# A nanobody against a Rhodococcus DUF2510 domain-containing protein

A methionine marks the site on this Rhodococcus DUF2510 domain-containing protein, lying on a strand beside a helix rich in alanine and serine. The starting nanobody meets the strands with CDR1 and covers the helix with CDR2 and framework residues.

Target sequence: MAVPLLLGGAGTIWKVRHDPSSAAAEVERASEAREMEAVRLASQQQRQDAERASRAASVPAIEASIKTMADEHAGKGLIDGSIISVTCSPVSGGSTDDLTESTTVFECFAATQDNGDGTKSGYKYHETMNWTTGKATYGLGAP

Starting nanobody: DVQLVESGGGLVQPGGSLRLSCAASESIDSGYIMAWYRQGPGEQRELVAVIAHFDAASYADSVKGRFTISRDNAKNMVYLLMSNLRPEDTAVYYCNRASGEPWGQGTQVTVSS

Folding the sequences together gives this model.
């Protein structure tokens, strides 16, 4: 709010008065803006954490799908033996935690024999999961 | 983009059963990994069940042995058969591709005596 101060003559000098009630309103709006931003950031973090958890929790289903395919291959004689386990993990440089990547390439190992010395023999499989579309491609062999 | 509509929720007593349905607006073939999620009051949305290629499925530990995910690709449908329901299963249930957004409205399941 400006209050004119008239000094005799043709000029007007404006003395700007700071309005305390306007300043209190500005502080209140700034505080509300900070609180709203904090809520937005926390909500975004919660959604990101849920997405990472969802991607990680999908890995057992991916492993099960590879096992089903490998069992069928074994039954048809395309590979030797019976499938005792399947383990899938992202190839080097990939992650289910990196939400900037729309895909994860999995290397899968379909074990047919426990060698008794901490190693297993079996066949490599692959699966590429597109997290944006929900579609995946897969097959026998390394990615 | 594919729209997914959940239905089949309701009020049920503990120990009861419900079958949830998820209708897709476009074809969902066996190349899609589909999932059911749930969100209880004040909780984060959590994955409940996943159906992958060859109808291979996995489940959250809290629902193993009680819930069954299935699909009928000819009808563009995904199902969740829930048995032996408990009060802690009370939530809004969502069907989605295993990547999340966008989310539908969900269907409310309430387990209460």
């Amino acid at each position: 709010m400006a209050v004119p101060l008239l000094l005799g003559g043709a000029g007007t000098i404006w003395k700007v008065r700071h309005d305390p009630s306007s300043a209190a309103a500005e502080v209140e709006r700034a505080s509300e803006a900070r609180e709203m931003e904090a809520v937005r950031l926390a909500s975004q973090q919660q959604r990101q954490d849920a997405e990472r958890a969802s991607r990680a929790a999908s890995v057992p289903a991916i492993e099960a799908s590879i096992k089903t395919m490998a069992d069928e291959h074994a039954g048809k004689g395309l590979i030797d033996g019976s499938i005792i386990s399947v383990t899938c993990s992202p190839v080097s440089g990939g992650s289910t935690d990196d939400l900037t990547e729309s895909t994860t390439v999995f290397e899968c190992f379909a074990a047919t024999q426990d060698n008794g010395d901490g190693t297993k023999s079996g066949y490599k499989y692959h699966e590429t999961m597109n997290w944006t579309t929900g579609k995946a491609t897969y097959g026998l062999g390394a990615p | 983009d594919v729209q997914l509509v959940e239905s089949g929720g309701g009020l049920v007593q503990p120990g009861g059963s419900l079958r949830l349905s998820c209708a897709a607006s476009e074809s969902i073939d066996s190349g899609y990994i589909m999932a059911w999620y749930r969100q209880g009051p004040g909780e984060q949305r959590e994955l409940v069940a996943v159906i992958a290629h060859f109808d291979a499925a996995s489940y959250a530990d809290s629902v193993k042995g009680r819930f069954t995910i299935s699909r009928d690709n000819a009808k563009n449908m995904v199902y969740l058969l829930m048995s032996n329901l408990r009060p802690e299963d009370t939530a809004v249930y969502y069907c989605n591709r295993a990547s999340g957004e966008p989310w539908g409205q969900g269907t409310q399941v309430t387990v209460s005596s």

All structures and binding effects here come from computation rather than experiment. Numbering is sequential along each chain and follows no antibody scheme.

## CDR1 and CDR2 across the strands and helix

In round 1, Tyr32Phe in CDR1 is predicted to be tolerated, with no gain. The tyrosine lies against target Thr133, Gly134 and Lys135, whereas phenylalanine keeps only Lys135. Binder Ser99 also leaves target Trp131, apparently at little cost.

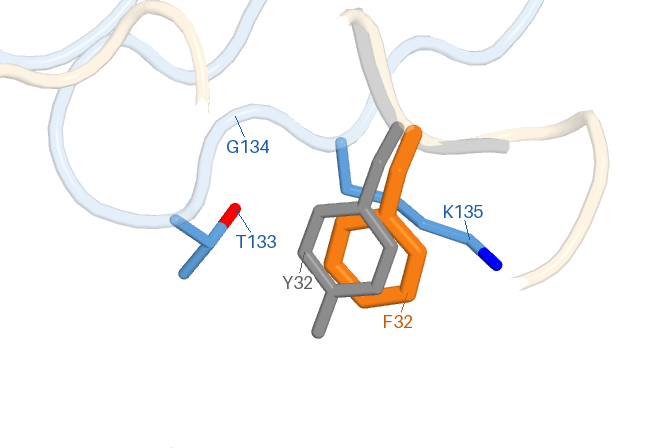
Tyr32Phe, with the old side chain gray, the new one orange, and target Thr133, Gly134 and Lys135 blue. In every panel, a dashed line is a polar contact in that particular model; the text goes by what most predictions agree on, which may be fewer bonds.

Round 2 tries Tyr32Lys, which is expected to hurt. Lysine still touches target Gly134 and Lys135, and binder Ala98 gains a backbone hydrogen bond to target Ser54. The cost may come from losing the ring or from placing like charges together.

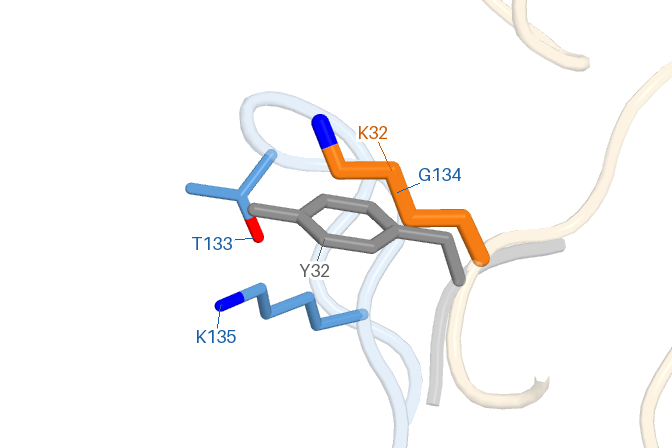
Tyr32Lys beside target Thr133, Gly134 and Lys135.

Ile33Met, in round 3, is predicted to be neutral. Both hydrophobic residues rest on target Met129 and keep the backbone hydrogen bond that ties CDR1 to target Gly134.

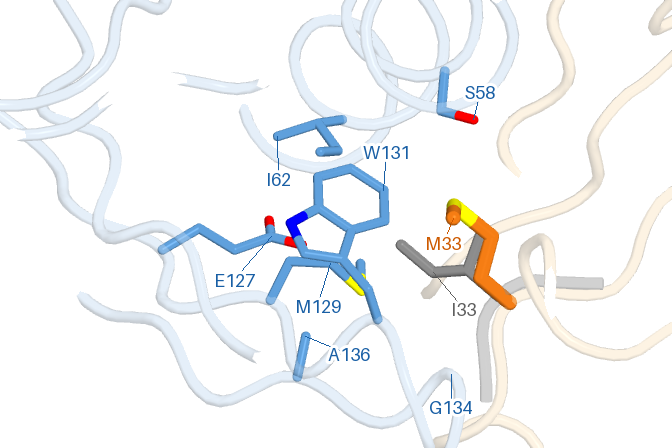
Ile33Met with target Ile62, Met129 and Gly134.

Round 4's Tyr32Phe + Phe54Tyr is predicted to be tolerated. Phe32 now keeps all of the original tyrosine's partners. In CDR2, Tyr54 stays on target Thr68 and Met69 but trades Ser65 and Tyr138 for Glu72, while binder Ile33 reaches target Ile62.

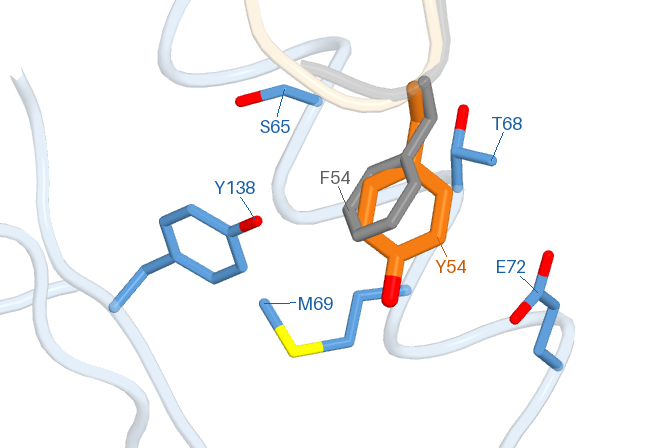
Phe54Tyr with target Ser65, Thr68, Met69, Glu72 and Tyr138.

In round 5, Ile33Trp + His53Arg is expected to hurt severely. Tryptophan adds contacts with target Ser58, Ala61, Ile62 and Ala136, but Arg53 in CDR2 keeps only target Tyr138, losing histidine's hydrogen bond to Glu127. Binder Tyr37 and Ala52 lose their helix contacts, so the bulky indole may be wedging the surfaces apart.

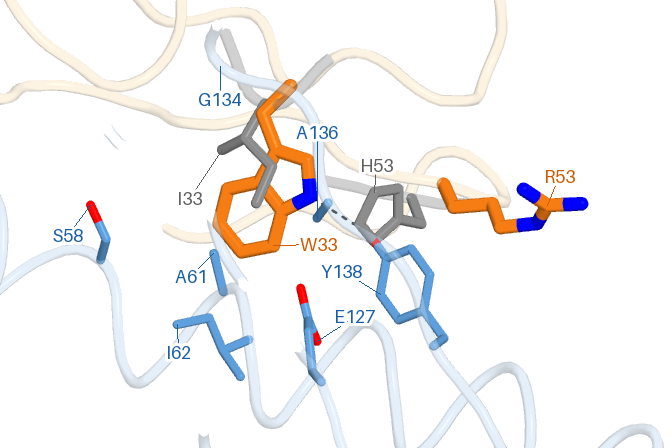
Ile33Trp + His53Arg with target Ala61, Ile62, Glu127 and Tyr138.

Gly31Ala + Val50Ile is predicted to make little difference in round 6. Ala31 preserves CDR1's backbone hydrogen bond to target Ala136. Ile50 in CDR2 adds target Ser58 to valine's contact with Ala61, while binder Tyr32 slips off target Gly134.

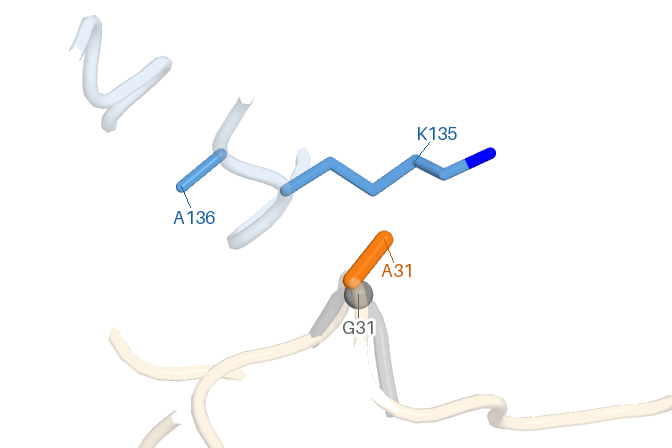
Gly31Ala beside target Lys135 and Ala136.

Round 7 makes Ala52Tyr in CDR2, predicted to be highly damaging. Alanine sits against target Ala61, where there is probably no room for a ring. The variant cannot be placed reliably, so its contacts are unknown.

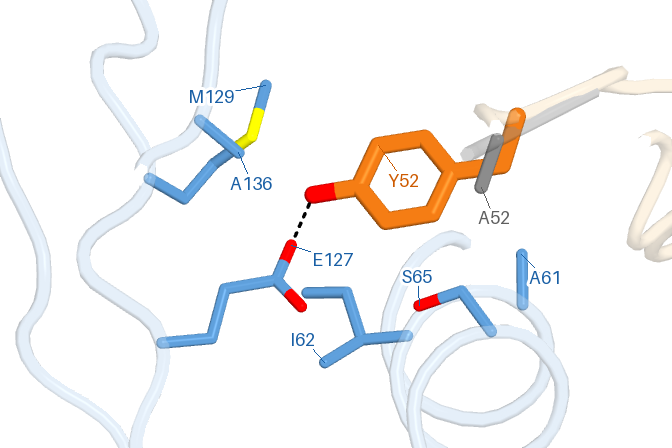
Ala52Tyr with target Ala61, Ile62 and Ser65.

Ile33Leu, in round 8, is expected to help. Leucine retains target Met129 and the backbone bond to Gly134, and adds Ile62 on the helix. Binder Ser99 shifts from target Trp131 to Thr132. Branching farther from the backbone may fit this gap better, although a contact with target Ile62 also appears in round 4 without benefit. The Leu33 variant replaces the start as the best design so far.

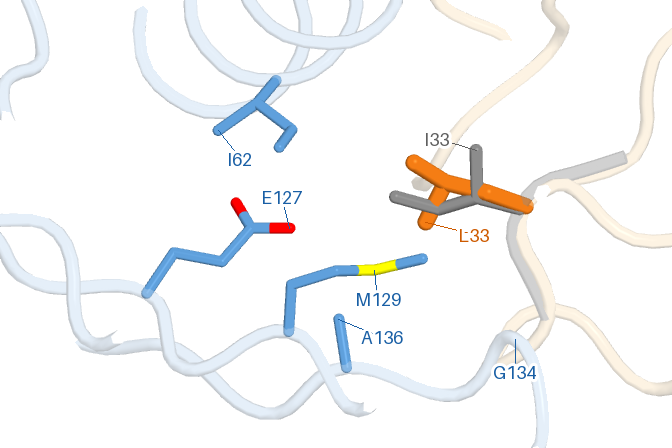
Ile33Leu with target Ile62, Met129 and Gly134.

## CDR3 between the helix and the loop

Round 9 adds Ala98Leu + Gly100Pro in CDR3, and the pair is predicted to be advantageous. Leu98 only grazes target Ser58, Met129 and Trp131, as alanine does, along with Ser54 and Gly134. Position 100 moves its faint contact from target Glu51 to Trp131 and Thr132. Binder Tyr37 settles against target Ser54, and binder Ser99 leaves target Thr132.

Such light contacts hardly explain the gain. Leucine may fill space and proline may stiffen the loop, but neither is tested alone. Both join Leu33 in the best design so far.

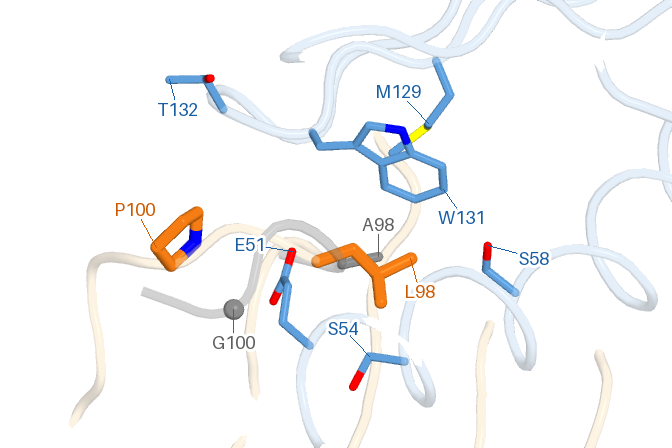
Ala98Leu + Gly100Pro with target Glu51, Ser54, Ser58, Met129, Trp131 and Thr132.

In round 10, Val50His + Leu98Asp is expected to hurt badly. No dependable model of the complex emerges. Histidine may crowd target Ala61, where valine fits, or aspartate may bury a charge near target Met129 and Trp131; the two effects cannot be separated.

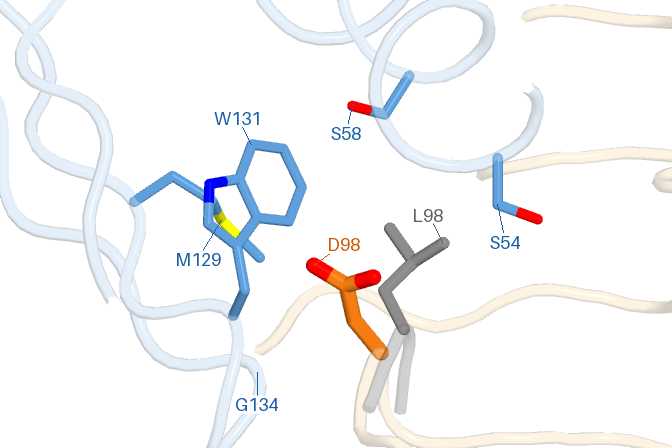
Leu98Asp laid onto the earlier design's pose, with target Ser54, Ser58, Met129 and Trp131.

## The strand edge and its neighbours

Round 11's Gly31Ala + Leu33Lys is predicted to be severely damaging. The nanobody's placement becomes uncertain, so the backbone bonds to target Ala136 and Gly134 cannot be assessed. Since Ala31 is tolerated in round 6, the likelier cause is lysine's charge between the hydrophobic target residues Ile62 and Met129.

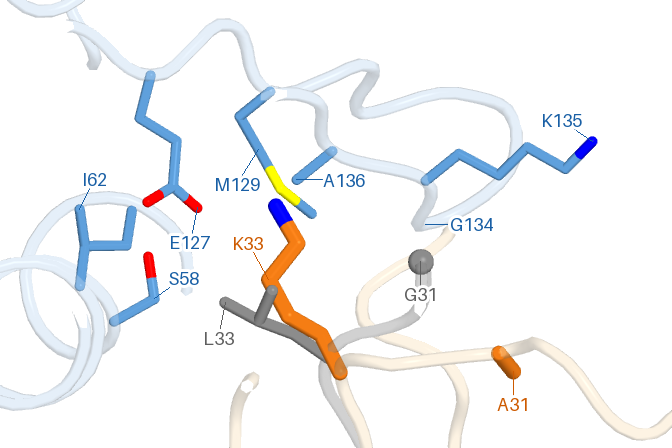
Gly31Ala + Leu33Lys laid onto the earlier design's pose, with target Ile62, Met129, Gly134 and Ala136.

Gly31Asp is predicted to be tolerated in round 12. Aspartate keeps the backbone bond to target Ala136, leans on Lys135 and hydrogen-bonds to Tyr138. These additions bring no net gain, perhaps because a polar group must shed water to make them.

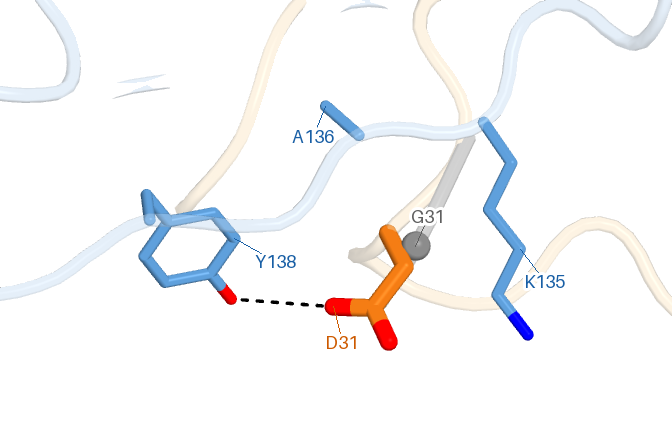
Gly31Asp with target Lys135, Ala136 and Tyr138.

For round 13, Gly31Asn + Leu98Lys is expected to be neutral. Asn31 makes the same contacts as aspartate. Lys98 replaces leucine's glancing contacts with hydrogen bonds to target Ser54 and Ser58, which may offset the cost of its charge. Binder Ser99 and Pro100 also meet target Thr133 and Thr132, respectively.

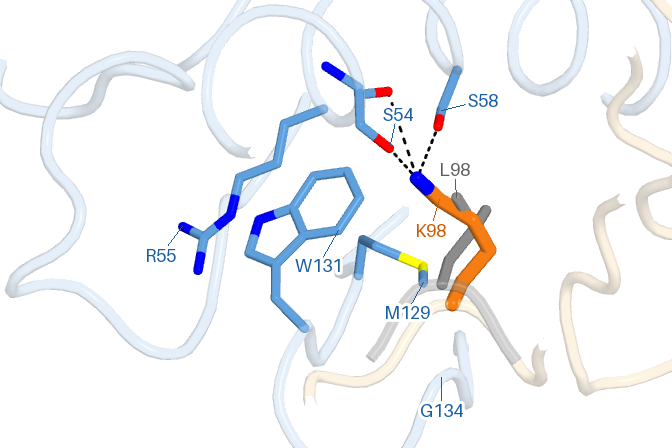
Leu98Lys with target Ser54, Ser58, Met129 and Trp131.

## Aromatic contacts along the helix and strands

Round 14 combines Leu33Gln + Phe54Tyr, which is predicted to be damaging. Glutamine keeps target Met129 and the Gly134 backbone bond but loses Ile62. Tyr54 again shifts toward target Glu72, and binder Asp29 gains a salt bridge to target Lys135. Given the tolerance of Tyr54 in round 4, a polar amide in the hydrophobic gap is the more plausible cause.

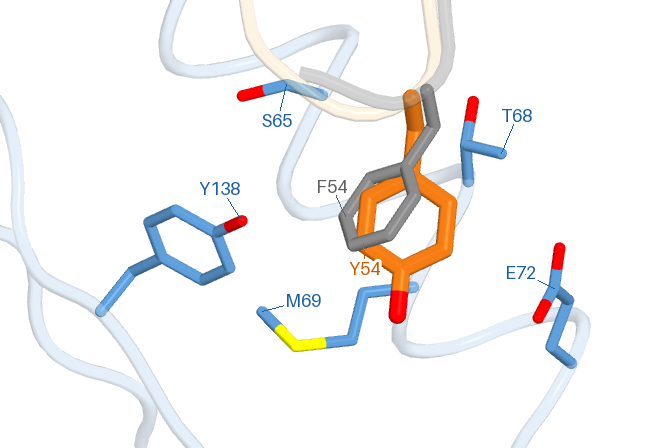
Phe54Tyr beside target Ser65, Thr68, Met69, Glu72 and Tyr138.

Tyr32Glu + Phe54Ser, in round 15, is expected to hurt. Glu32 keeps target Lys135 but loses Gly134, and Ser54 of the binder keeps target Thr68 while giving up Ser65, Met69 and Tyr138. Binder Leu33 also parts from target Ile62. The lost packing probably outweighs new contacts from binder His53 and Pro100 to target Ser65 and Glu51, though neither edit can be blamed alone.

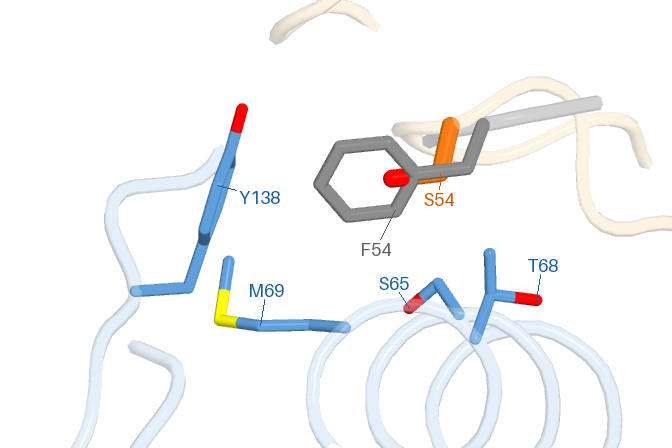
Phe54Ser with target Ser65, Thr68, Met69 and Tyr138.

In round 16, Ser58Ala + Ser99Trp is predicted to be tolerated. Ala58 in CDR2 covers target Pro60 and Ala61 just as serine does. Where Ser99 skims the target loop around Trp131, tryptophan lies against target Ala50, Glu51 and Ser54 and hydrogen-bonds to Glu51. The contacts do not explain why this larger footprint yields no gain.

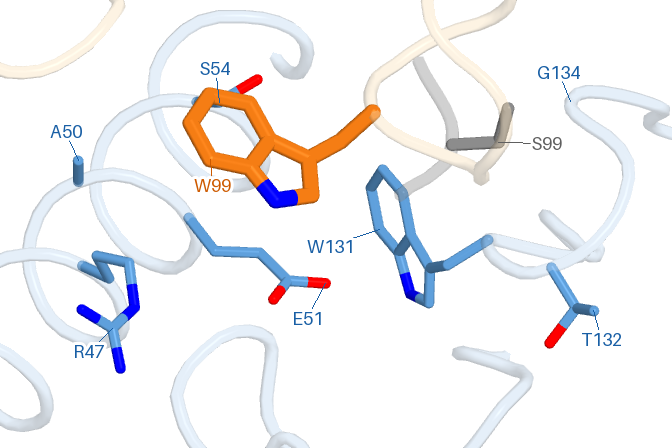
Ser99Trp with target Ala50, Glu51, Ser54 and Trp131.

Round 17 tests His53Arg alone, and it is expected to change little. Arginine stays on target Tyr138, leaves Ser65 and exchanges the Glu127 hydrogen bond for one to the Ala136 backbone. Binder Asp29 pairs with target Lys135, and binder Tyr32 and Ser99 reach target Thr133. This points to Trp33 as the main problem in round 5, although the surrounding design differs.

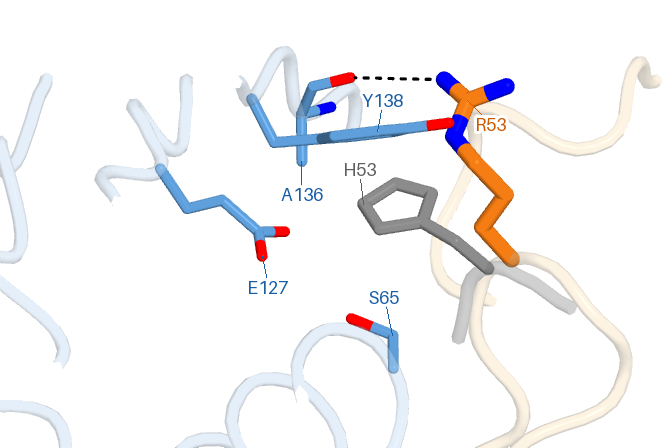
His53Arg with target Ser65, Glu127, Ala136 and Tyr138.

## The whole interface

The best design overall carries Ile33Leu + Ala98Leu + Gly100Pro. It is predicted to bind better than the start, and its interface is modelled with moderate confidence.

Final nanobody: DVQLVESGGGLVQPGGSLRLSCAASESIDSGYLMAWYRQGPGEQRELVAVIAHFDAASYADSVKGRFTISRDNAKNMVYLLMSNLRPEDTAVYYCNRLSPEPWGQGTQVTVSS

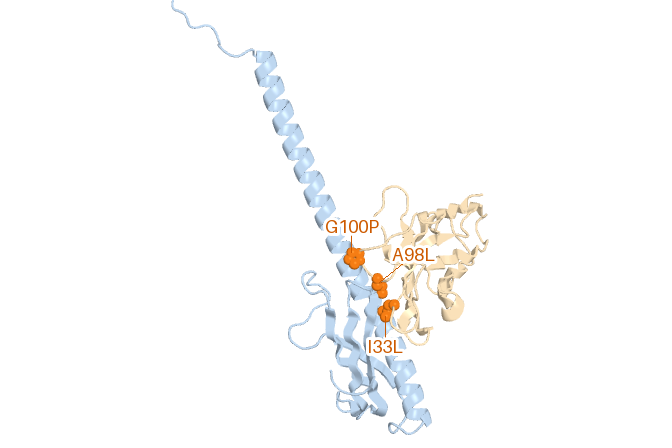
The final complex, with the target pale blue, the binder pale orange, and the side chains of Leu33, Leu98 and Pro100 as orange spheres.

The predictions favor a binder that spans strand and helix. Positions 31 and 33 form backbone hydrogen bonds to target Ala136 and Gly134. Position 31 accepts several small or polar residues, but 33 needs a medium hydrophobic side chain between target Ile62 and Met129, with leucine the best of those tried.

Aromatic rings are favored at binder 32, against target Lys135, and probably at 54, against target Thr68 and Met69. Histidine or arginine serves at 53. Facing target Ala61, binder 52 does best small, and 50 accepts valine or isoleucine. Framework Tyr37, Gln44 and Leu47 also meet the helix but are never varied. In CDR3, Leu98 with Pro100 is favored as a pair.

The predictions argue against lysine at binder 32, a large ring at 52, and probably bulky, polar or charged residues at 33, as well as His50 combined with Asp98. Extra contacts alone do not assure better predicted binding.